# Minibinder design against a multi-ubiquitin domain-containing protein

The target is a multi-ubiquitin domain-containing protein from Hyphomicrobiales.

Target sequence: MSNNEDKDHPGGGRGLGGNPGQGGEHGGGDDHGGGPDKTVNLFVNEKPVTVPDKKQTGLSIKQAAIAQHVPIQLDFVLSIERGGGKTELIGDDQKITVHDGDRFLAIPNDDNS

Starting binder: PSYREIVARLSPADRAELDRLMADFLAWADRFAAAGGTPDEPEFVREMRRHYARLDEIYRRGQ

Predicted complex (target, then binder):
Amino acid sequence: MSNNEDKDHPGGGRGLGGNPGQGGEHGGGDDHGGGPDKTVNLFVNEKPVTVPDKKQTGLSIKQAAIAQHVPIQLDFVLSIERGGGKTELIGDDQKITVHDGDRFLAIPNDDNS
Amino acid sequence: PSYREIVARLSPADRAELDRLMADFLAWADRFAAAGGTPDEPEFVREMRRHYARLDEIYRRGQ
């Protein structure tokens, strides 16, 4: 009992010996809906960035990235990576709903190329 | 409008305030991380929201 040994009964046995995995099927954490905003974990230039809620703008995403040590500037051009290697530009004042795992690219403002 | 366009419309004092605000938040975030804090913690979330609100106030001056 002093050990935290839970010999091998959990597999099929039952979720009783479990770590409460936080929400196994009961926790259903994200269906609390509409309530307090939850943080979103996304990426900017492949570095992890957390934002305070799903409603962001291109500018606010860059602000969060800078605060979390991504080496960009606010005047960089932001794009979101879509599947298949496609990207879509996100304007600084453009409202966007973000999701966990979204990948953004912030590239220096290109004067011409 | 882009950040560049907004900033171009701000007064020099508002631009300086914007820079100071960003520098203050970055310094705070550095201390928070050095103390072992992570950005999903409630304290960091509150500071980030406060930071957004302050930036939004200045940003609106260039609208």
């Amino acid at each position: 009992m002093s050990n935290n040994e839970d010999k091998d009964h959990p597999g099929g046995g039952r979720g009783l010996g479990g770590n409460p995995g936080q929400g196994g099927e009961h926790g259903g954490g994200d269906d609390h809906g509409g309530g307090p905003d939850k943080t979103v974990n996304l990426f900017v230039n492949e570095k992890p960035v957390t934002v305070p809620d799903k409603k962001q703008t291109g500018l606010s995403i860059k602000q969060a990235a800078i605060a979390q040590h991504v080496p960009i500037q606010l005047d960089f051009v932001l794009s979101i990576e879509r599947g298949g290697g496609k990207t879509e530009l996100i304007g600084d004042d453009q409202k966007i709903t973000v999701h966990d795992g979204d990948r953004f690219l912030a590239i220096p403002n290109d004067d011409n190329s | 409008p882009s950040y560049r366009e907004i900033v171009a419309r701000l007064s020099p004092a508002d631009r300086a305030e914007l820079d100071r605000l960003m520098a203050d938040f970055l310094a705070w975030a550095d201390r928070f991380a050095a103390a072992g804090g992570t950005p999903d913690e409630p304290e960091f979330v509150r500071e980030m929201r406060r930071h957004y609100a302050r930036l939004d106030e200045i940003y609106r001056r260039g609208q």

All structures and binding outcomes here are computed predictions, and none has been measured in an experiment.

## 1. Y3R

My guess from the prediction is that Y3R, in the binder's first helix, weakens binding. Y3 lies against target L59, L74, D75 and D92, and makes a backbone hydrogen bond with D92. With arginine, the model cannot place the binder reliably. A positive charge might seem a good match for the aspartates, but covering the leucines with a ring probably matters more. The starting design remains the current lead.

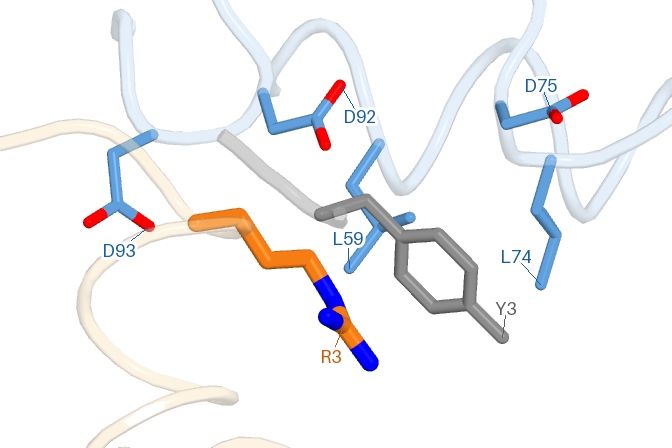
Y3R beside target L59, L74, D75, D92 and D93, with the old side chain in gray, the new one in orange and target residues in blue. Throughout, dashed lines are the polar contacts of just the one model drawn; the text counts only contacts that most of the models share.

## 2. A33M

With A33M, in the second helix, the binder is expected to bind much more tightly. Alanine makes no lasting contact, whereas the longer methionine just reaches target A67, Q68 and H69. Elsewhere, binder P1 meets target D93, and binder Y59 gains a hydrogen bond to target Q63. So light a touch hardly explains so large a gain, though methionine may help seat the whole binder. This variant becomes the current lead.

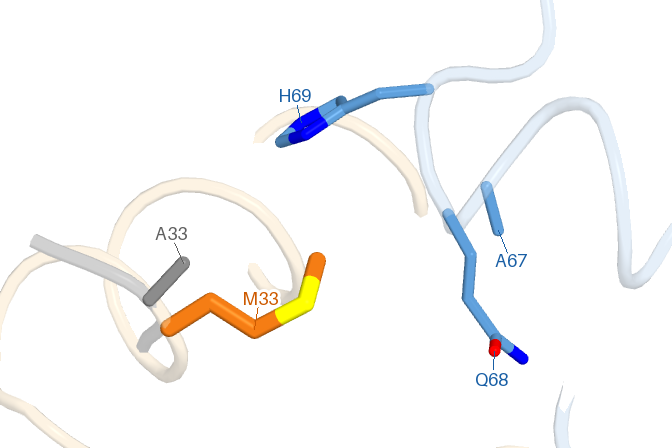
A33M beside target A67, Q68 and H69.

## 3. Y59F

In the presence of Y59F, in the third helix, predicted binding appears diminished. Binder Y59 rests against target L59 and Q63 and hydrogen-bonds to the latter. Phenylalanine, lacking the hydroxyl, keeps only the leucine contact. Losing the hold on target Q63 with nothing to replace it is the likely cost. The mutation is set aside.

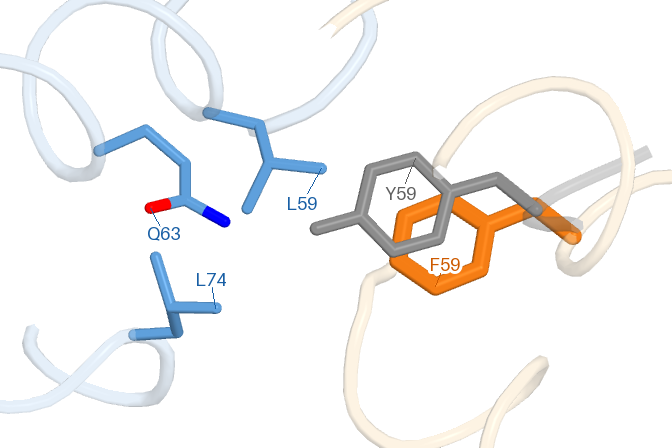
Y59F beside target L59, Q63 and L74.

## 4. Y52F and Y59F

Going by the model, my guess is that Y52F and Y59F together weaken binding. Binder Y52, also in the third helix, contacts target P52 and S60 and hydrogen-bonds to Q56 and the S60 backbone. F52 gives up those bonds but extends its contacts to target Q63 and A64. Binder F59 again touches only target L59. Since Y59F is unfavorable alone, the decline cannot be pinned on Y52F. The current lead is unchanged.

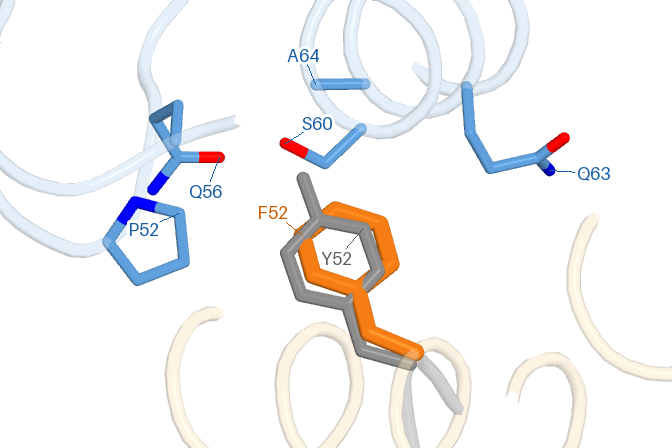
Y52F, with the old binder laid onto the new pose, beside target P52, Q56, S60, Q63 and A64.

## 5. E57A

With E57A, in the third helix, the binder is expected to bind less tightly. Neither side chain holds a contact with the target, yet the binder settles in a different position. Binder M33 gains contact with target H69, while binder P1 leaves target D93 and binder Y59 loses its hydrogen bond to target Q63. The effect seems indirect, and the contacts do not reveal its cause. E57 stays.

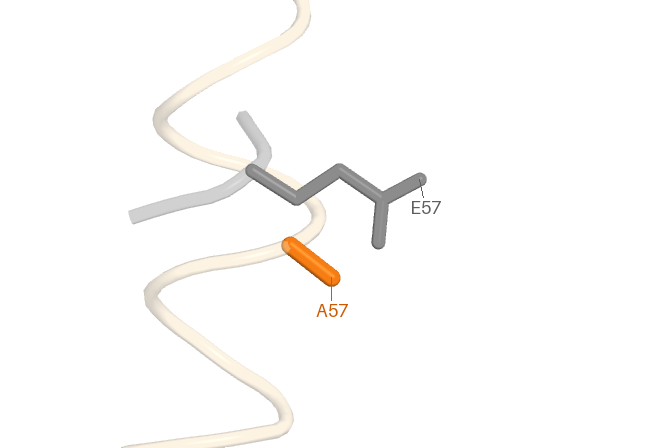
E57A, with no target residue close enough to be drawn.

## 6. M33K and Y52V

In the presence of M33K and Y52V, modelled binding appears greatly diminished, and no reliable placement of the binder emerges. Lysine puts a charge where methionine brushes target A67, Q68 and H69. Valine removes the ring that lies over target P52 and S60, along with its hydrogen-bonding hydroxyl. Either mutation could be responsible, and neither is kept.

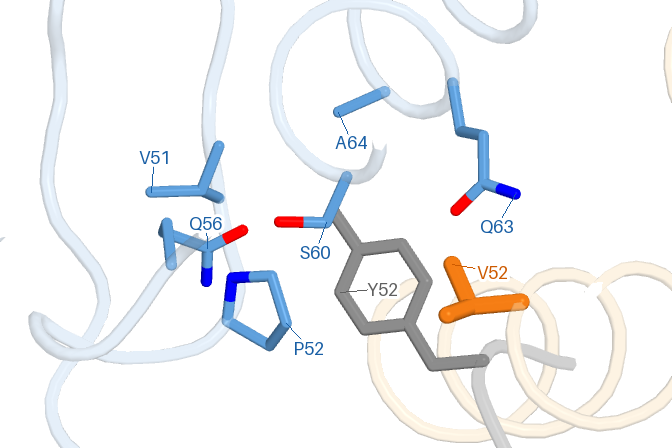
Y52V beside target V51, P52, Q56, S60, Q63 and A64.

## 7. Y52K

My guess from the prediction is that Y52K weakens binding severely. Lysine still touches target S60, but loses the P52 contact and the hydrogen bonds to Q56 and S60. Binder R49 also loses its salt bridge to target D53, although binder M33 gains contact with target H69. A flexible, charged chain is probably a poor substitute for a flat ring against proline. The current lead stands.

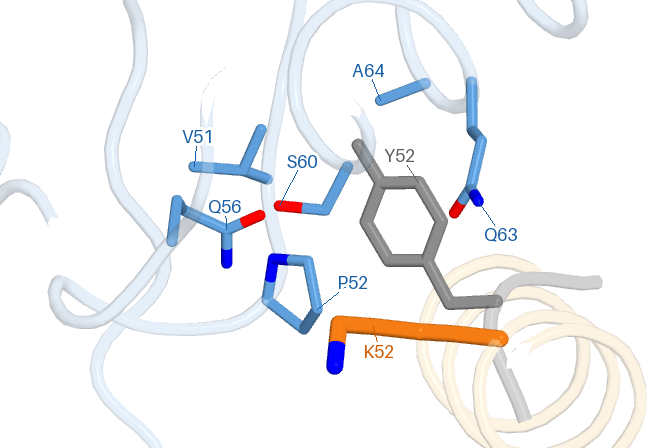
Y52K beside target V51, P52, Q56, S60, Q63 and A64.

## 8. M33H and Y59I

With M33H and Y59I, the binder is expected to bind far less tightly. Histidine grazes only target H69, and isoleucine loses the tyrosine's contacts with target L59 and Q63. Binder V45 picks up target T39, but the binder's P1 contact with target D93, D30 hydrogen bond to target H69 and R49 salt bridge to target D53 all disappear. Shorter reach at both positions may contribute, though their shares cannot be separated. Both mutations are dropped.

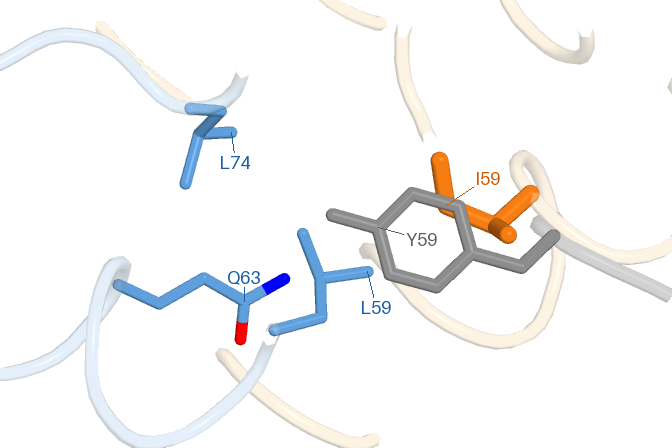
Y59I beside target L59, Q63 and L74.

## 9. Y52I and Y59S

In the presence of Y52I and Y59S, predicted binding appears sharply reduced. Isoleucine keeps contact with target P52 and S60 without the hydrogen bonds, while serine scarcely reaches target L59 and loses Q63. New contacts from binder M33 to target H69 and binder V45 to target T39 do not compensate, nor does a hydrogen bond from binder H51 to target Q63. Removing both rings plausibly leaves the third helix fitting too loosely. The current lead is retained.

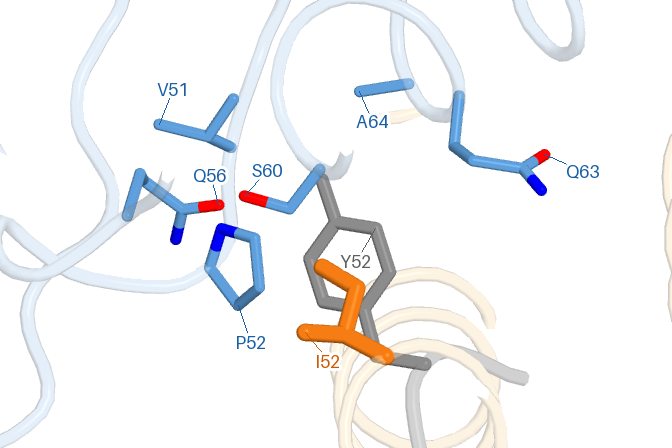
Y52I beside target V51, P52, Q56, S60, Q63 and A64.

## 10. R49Y

My guess, based on the model, is that R49Y, in the third helix, weakens binding. R49 lies along target P52, hydrogen-bonds to its backbone and forms a salt bridge with D53. Tyrosine keeps the proline contact but offers only a neutral hydrogen bond to D53. The binder also moves, and its Y59 loses the hydrogen bond to target Q63. This acidic loop seems to prefer a long, positive side chain, so R49 stays.

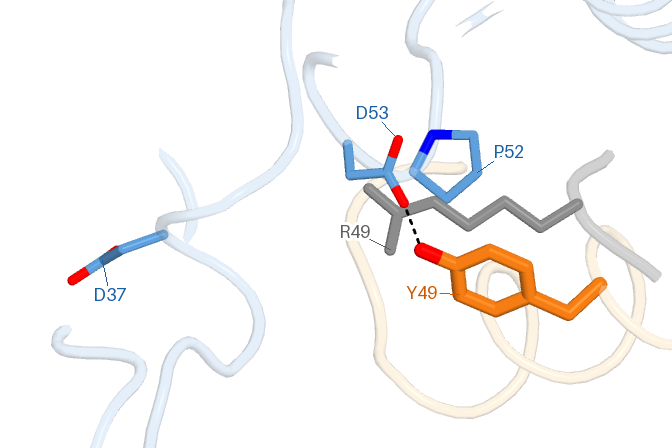
R49Y beside target D37, P52 and D53.

## 11. L55F and Y59F

With L55F and Y59F, the binder is expected to bind more tightly. Binder L55, in the third helix, touches only target Q63, whereas F55 spans target L59, Q63 and L74. Binder F59 keeps target L59 and gives up Q63, as before. Binder M22 adds contacts with target Q63 and I66, and binder M48 with target V51, while binder P1 leaves target D93.

Because Y59F alone is unfavorable on the same lead, the gain points to L55F, whose larger ring probably fills space beside the target's leucines. L55F is untested alone, so it is unknown whether Y59F helps it. Both mutations enter the current lead.

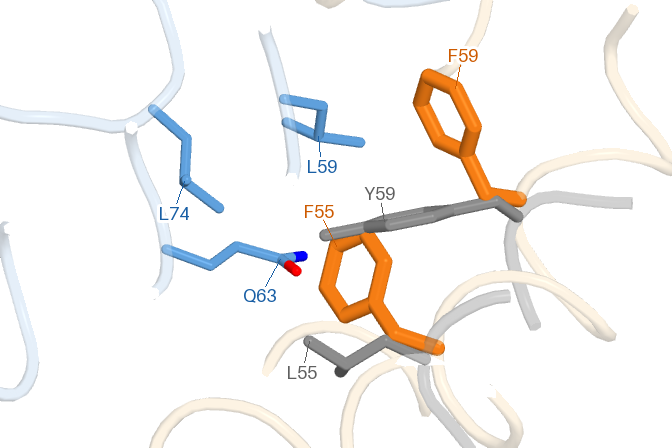
L55F and Y59F beside target L59, Q63 and L74.

## 12. Y52F

In the presence of Y52F, now on the lead containing F55 and F59, predicted binding appears enhanced. The ring keeps its contacts with target P52, S60 and Q63 while giving up the hydrogen bonds to Q56 and the S60 backbone. Binder M48 also loses contact with target A64.

The contacts alone do not explain the gain. One possibility is that the hydroxyl's bonds do not repay the cost of taking it out of water. Together with the lysine, valine and isoleucine variants, this suggests that the ring is what matters at binder position 52. Y52F joins the current lead.

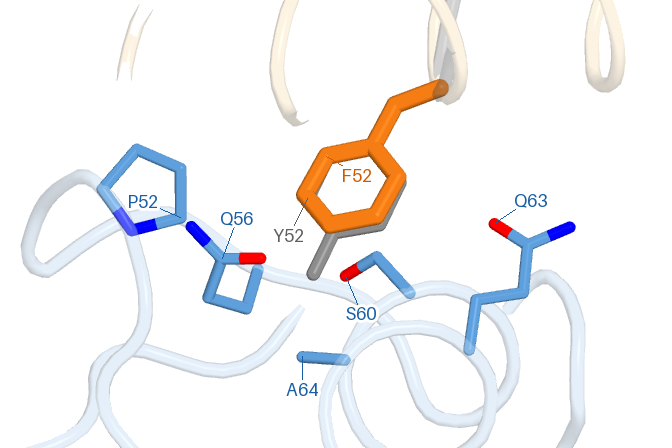
Y52F, with the old binder laid onto the new pose, beside target P52, Q56, S60, Q63 and A64.

## 13. F44S

My guess from the prediction is that F44S, in the third helix, leaves binding about the same. F44 rests against target Q68, which serine does not reach. Binder A29, P39 and D40 gain contacts with target A67, T50 and T39, respectively, while binder R49 loses its salt bridge to target D37 and its hydrogen bond to the target P52 backbone. These changes may offset one another, and the ring seems dispensable here. With no clear gain, the current lead keeps F44.

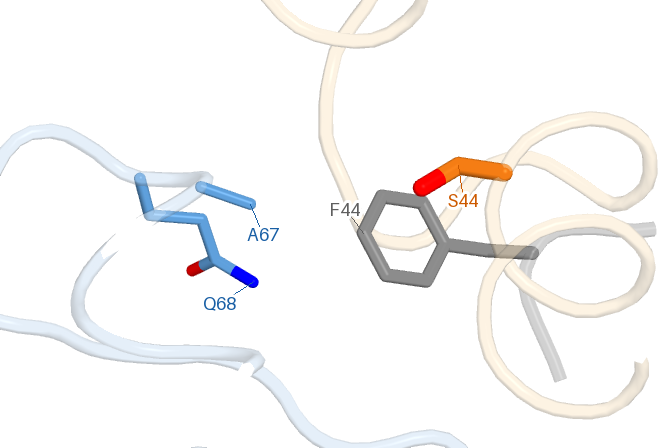
F44S beside target A67 and Q68.

## 14. R4Y

With R4Y, in the first helix, the binder is expected to bind less tightly. In the current lead, R4 forms a salt bridge with target D75. Tyrosine touches that aspartate but cannot pair with its charge. Binder M48 regains target A64, but binder Y3 loses target D75, binder F55 loses target L74, and binder R49 no longer bridges to target D37. The charge pair probably helps hold this end of the interface in place, and R4 is kept.

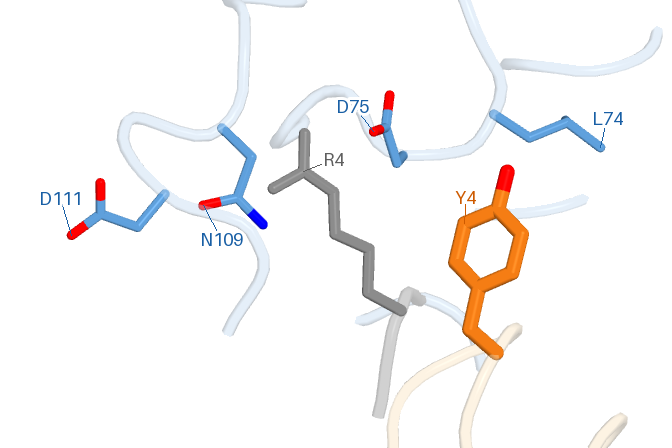
R4Y beside target L74, D75, N109 and D111.

## 15. L26D and F44L

In the presence of L26D and F44L, modelled binding appears greatly diminished. Binder L26, in the second helix, sits against target I66 and A67, which aspartate only skims. L44 loses the contact with target Q68, as does binder P39, and binder M48 leaves target V51. Since serine is tolerated at binder position 44, the likelier cause is the charge placed against a nonpolar patch, though L26D is not tested alone. Neither mutation is carried forward.

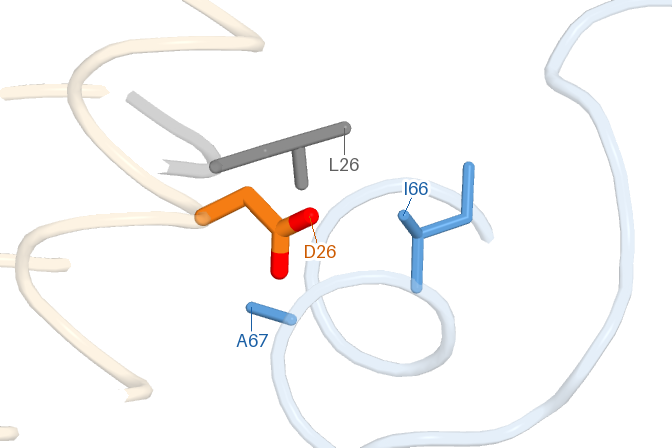
L26D beside target I66 and A67.

## 16. R31K

My guess from the model is that R31K, in the second helix, leaves binding essentially unchanged. Neither residue makes a persistent contact with the target, and the swap preserves the positive charge, so little effect is unsurprising. The current lead keeps R31.

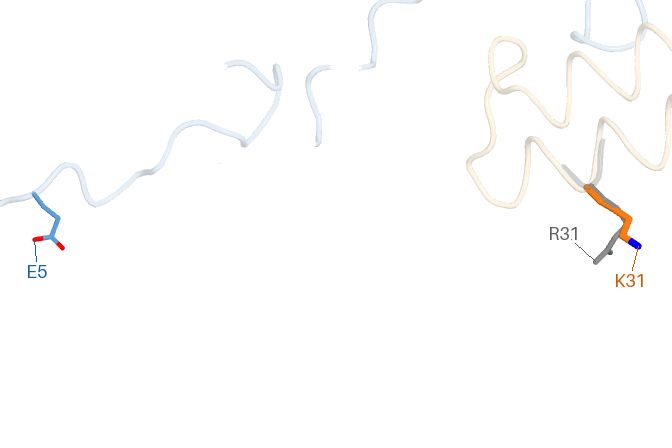
R31K, shown with target E5.

## The final design and what the target wants

The best design carries A33M, Y52F, L55F and Y59F. It is predicted to bind much more tightly than the starting binder, and its interface is modelled with confidence.

Final binder: PSYREIVARLSPADRAELDRLMADFLAWADRFMAAGGTPDEPEFVREMRRHFARFDEIFRRGQ

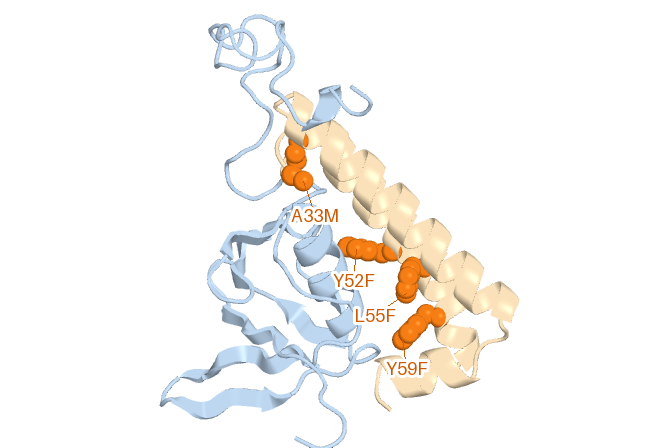
The whole final complex, with the target in pale blue, the binder in pale orange and the side chains that differ from the start as orange spheres.

The predictions favor a nonpolar center rich in aromatic rings. Binder Y3, F55 and F59 gather around target L59, with Y3 and F55 also covering L74, while binder F52 lies over target P52, S60 and Q63. Phenylalanine is preferred at position 52 once F55 and F59 are present, and is favorable at 59 only in variants that also have F55. On the second helix, binder M22, F25 and L26 cover the patch around target I66 and A67, and methionine is strongly favored over alanine at 33, near target H69. Binder V45 and M48 add nonpolar contact at target P52, though they, like M22 and F25, are untested by mutation.

At the acidic edges, the predictions favor arginine over tyrosine, with binder R4 pairing with target D75 and binder R49 with target D37 and D53. Binder positions 31 and 44 tolerate lysine and serine, respectively. The changes to avoid are arginine at 3, lysine at 52 and alanine at 57, even though E57 makes no direct contact. On the weaker evidence of paired mutations, the predictions also argue against a negative charge at 26 and small or branched side chains in place of the rings at 52 and 59.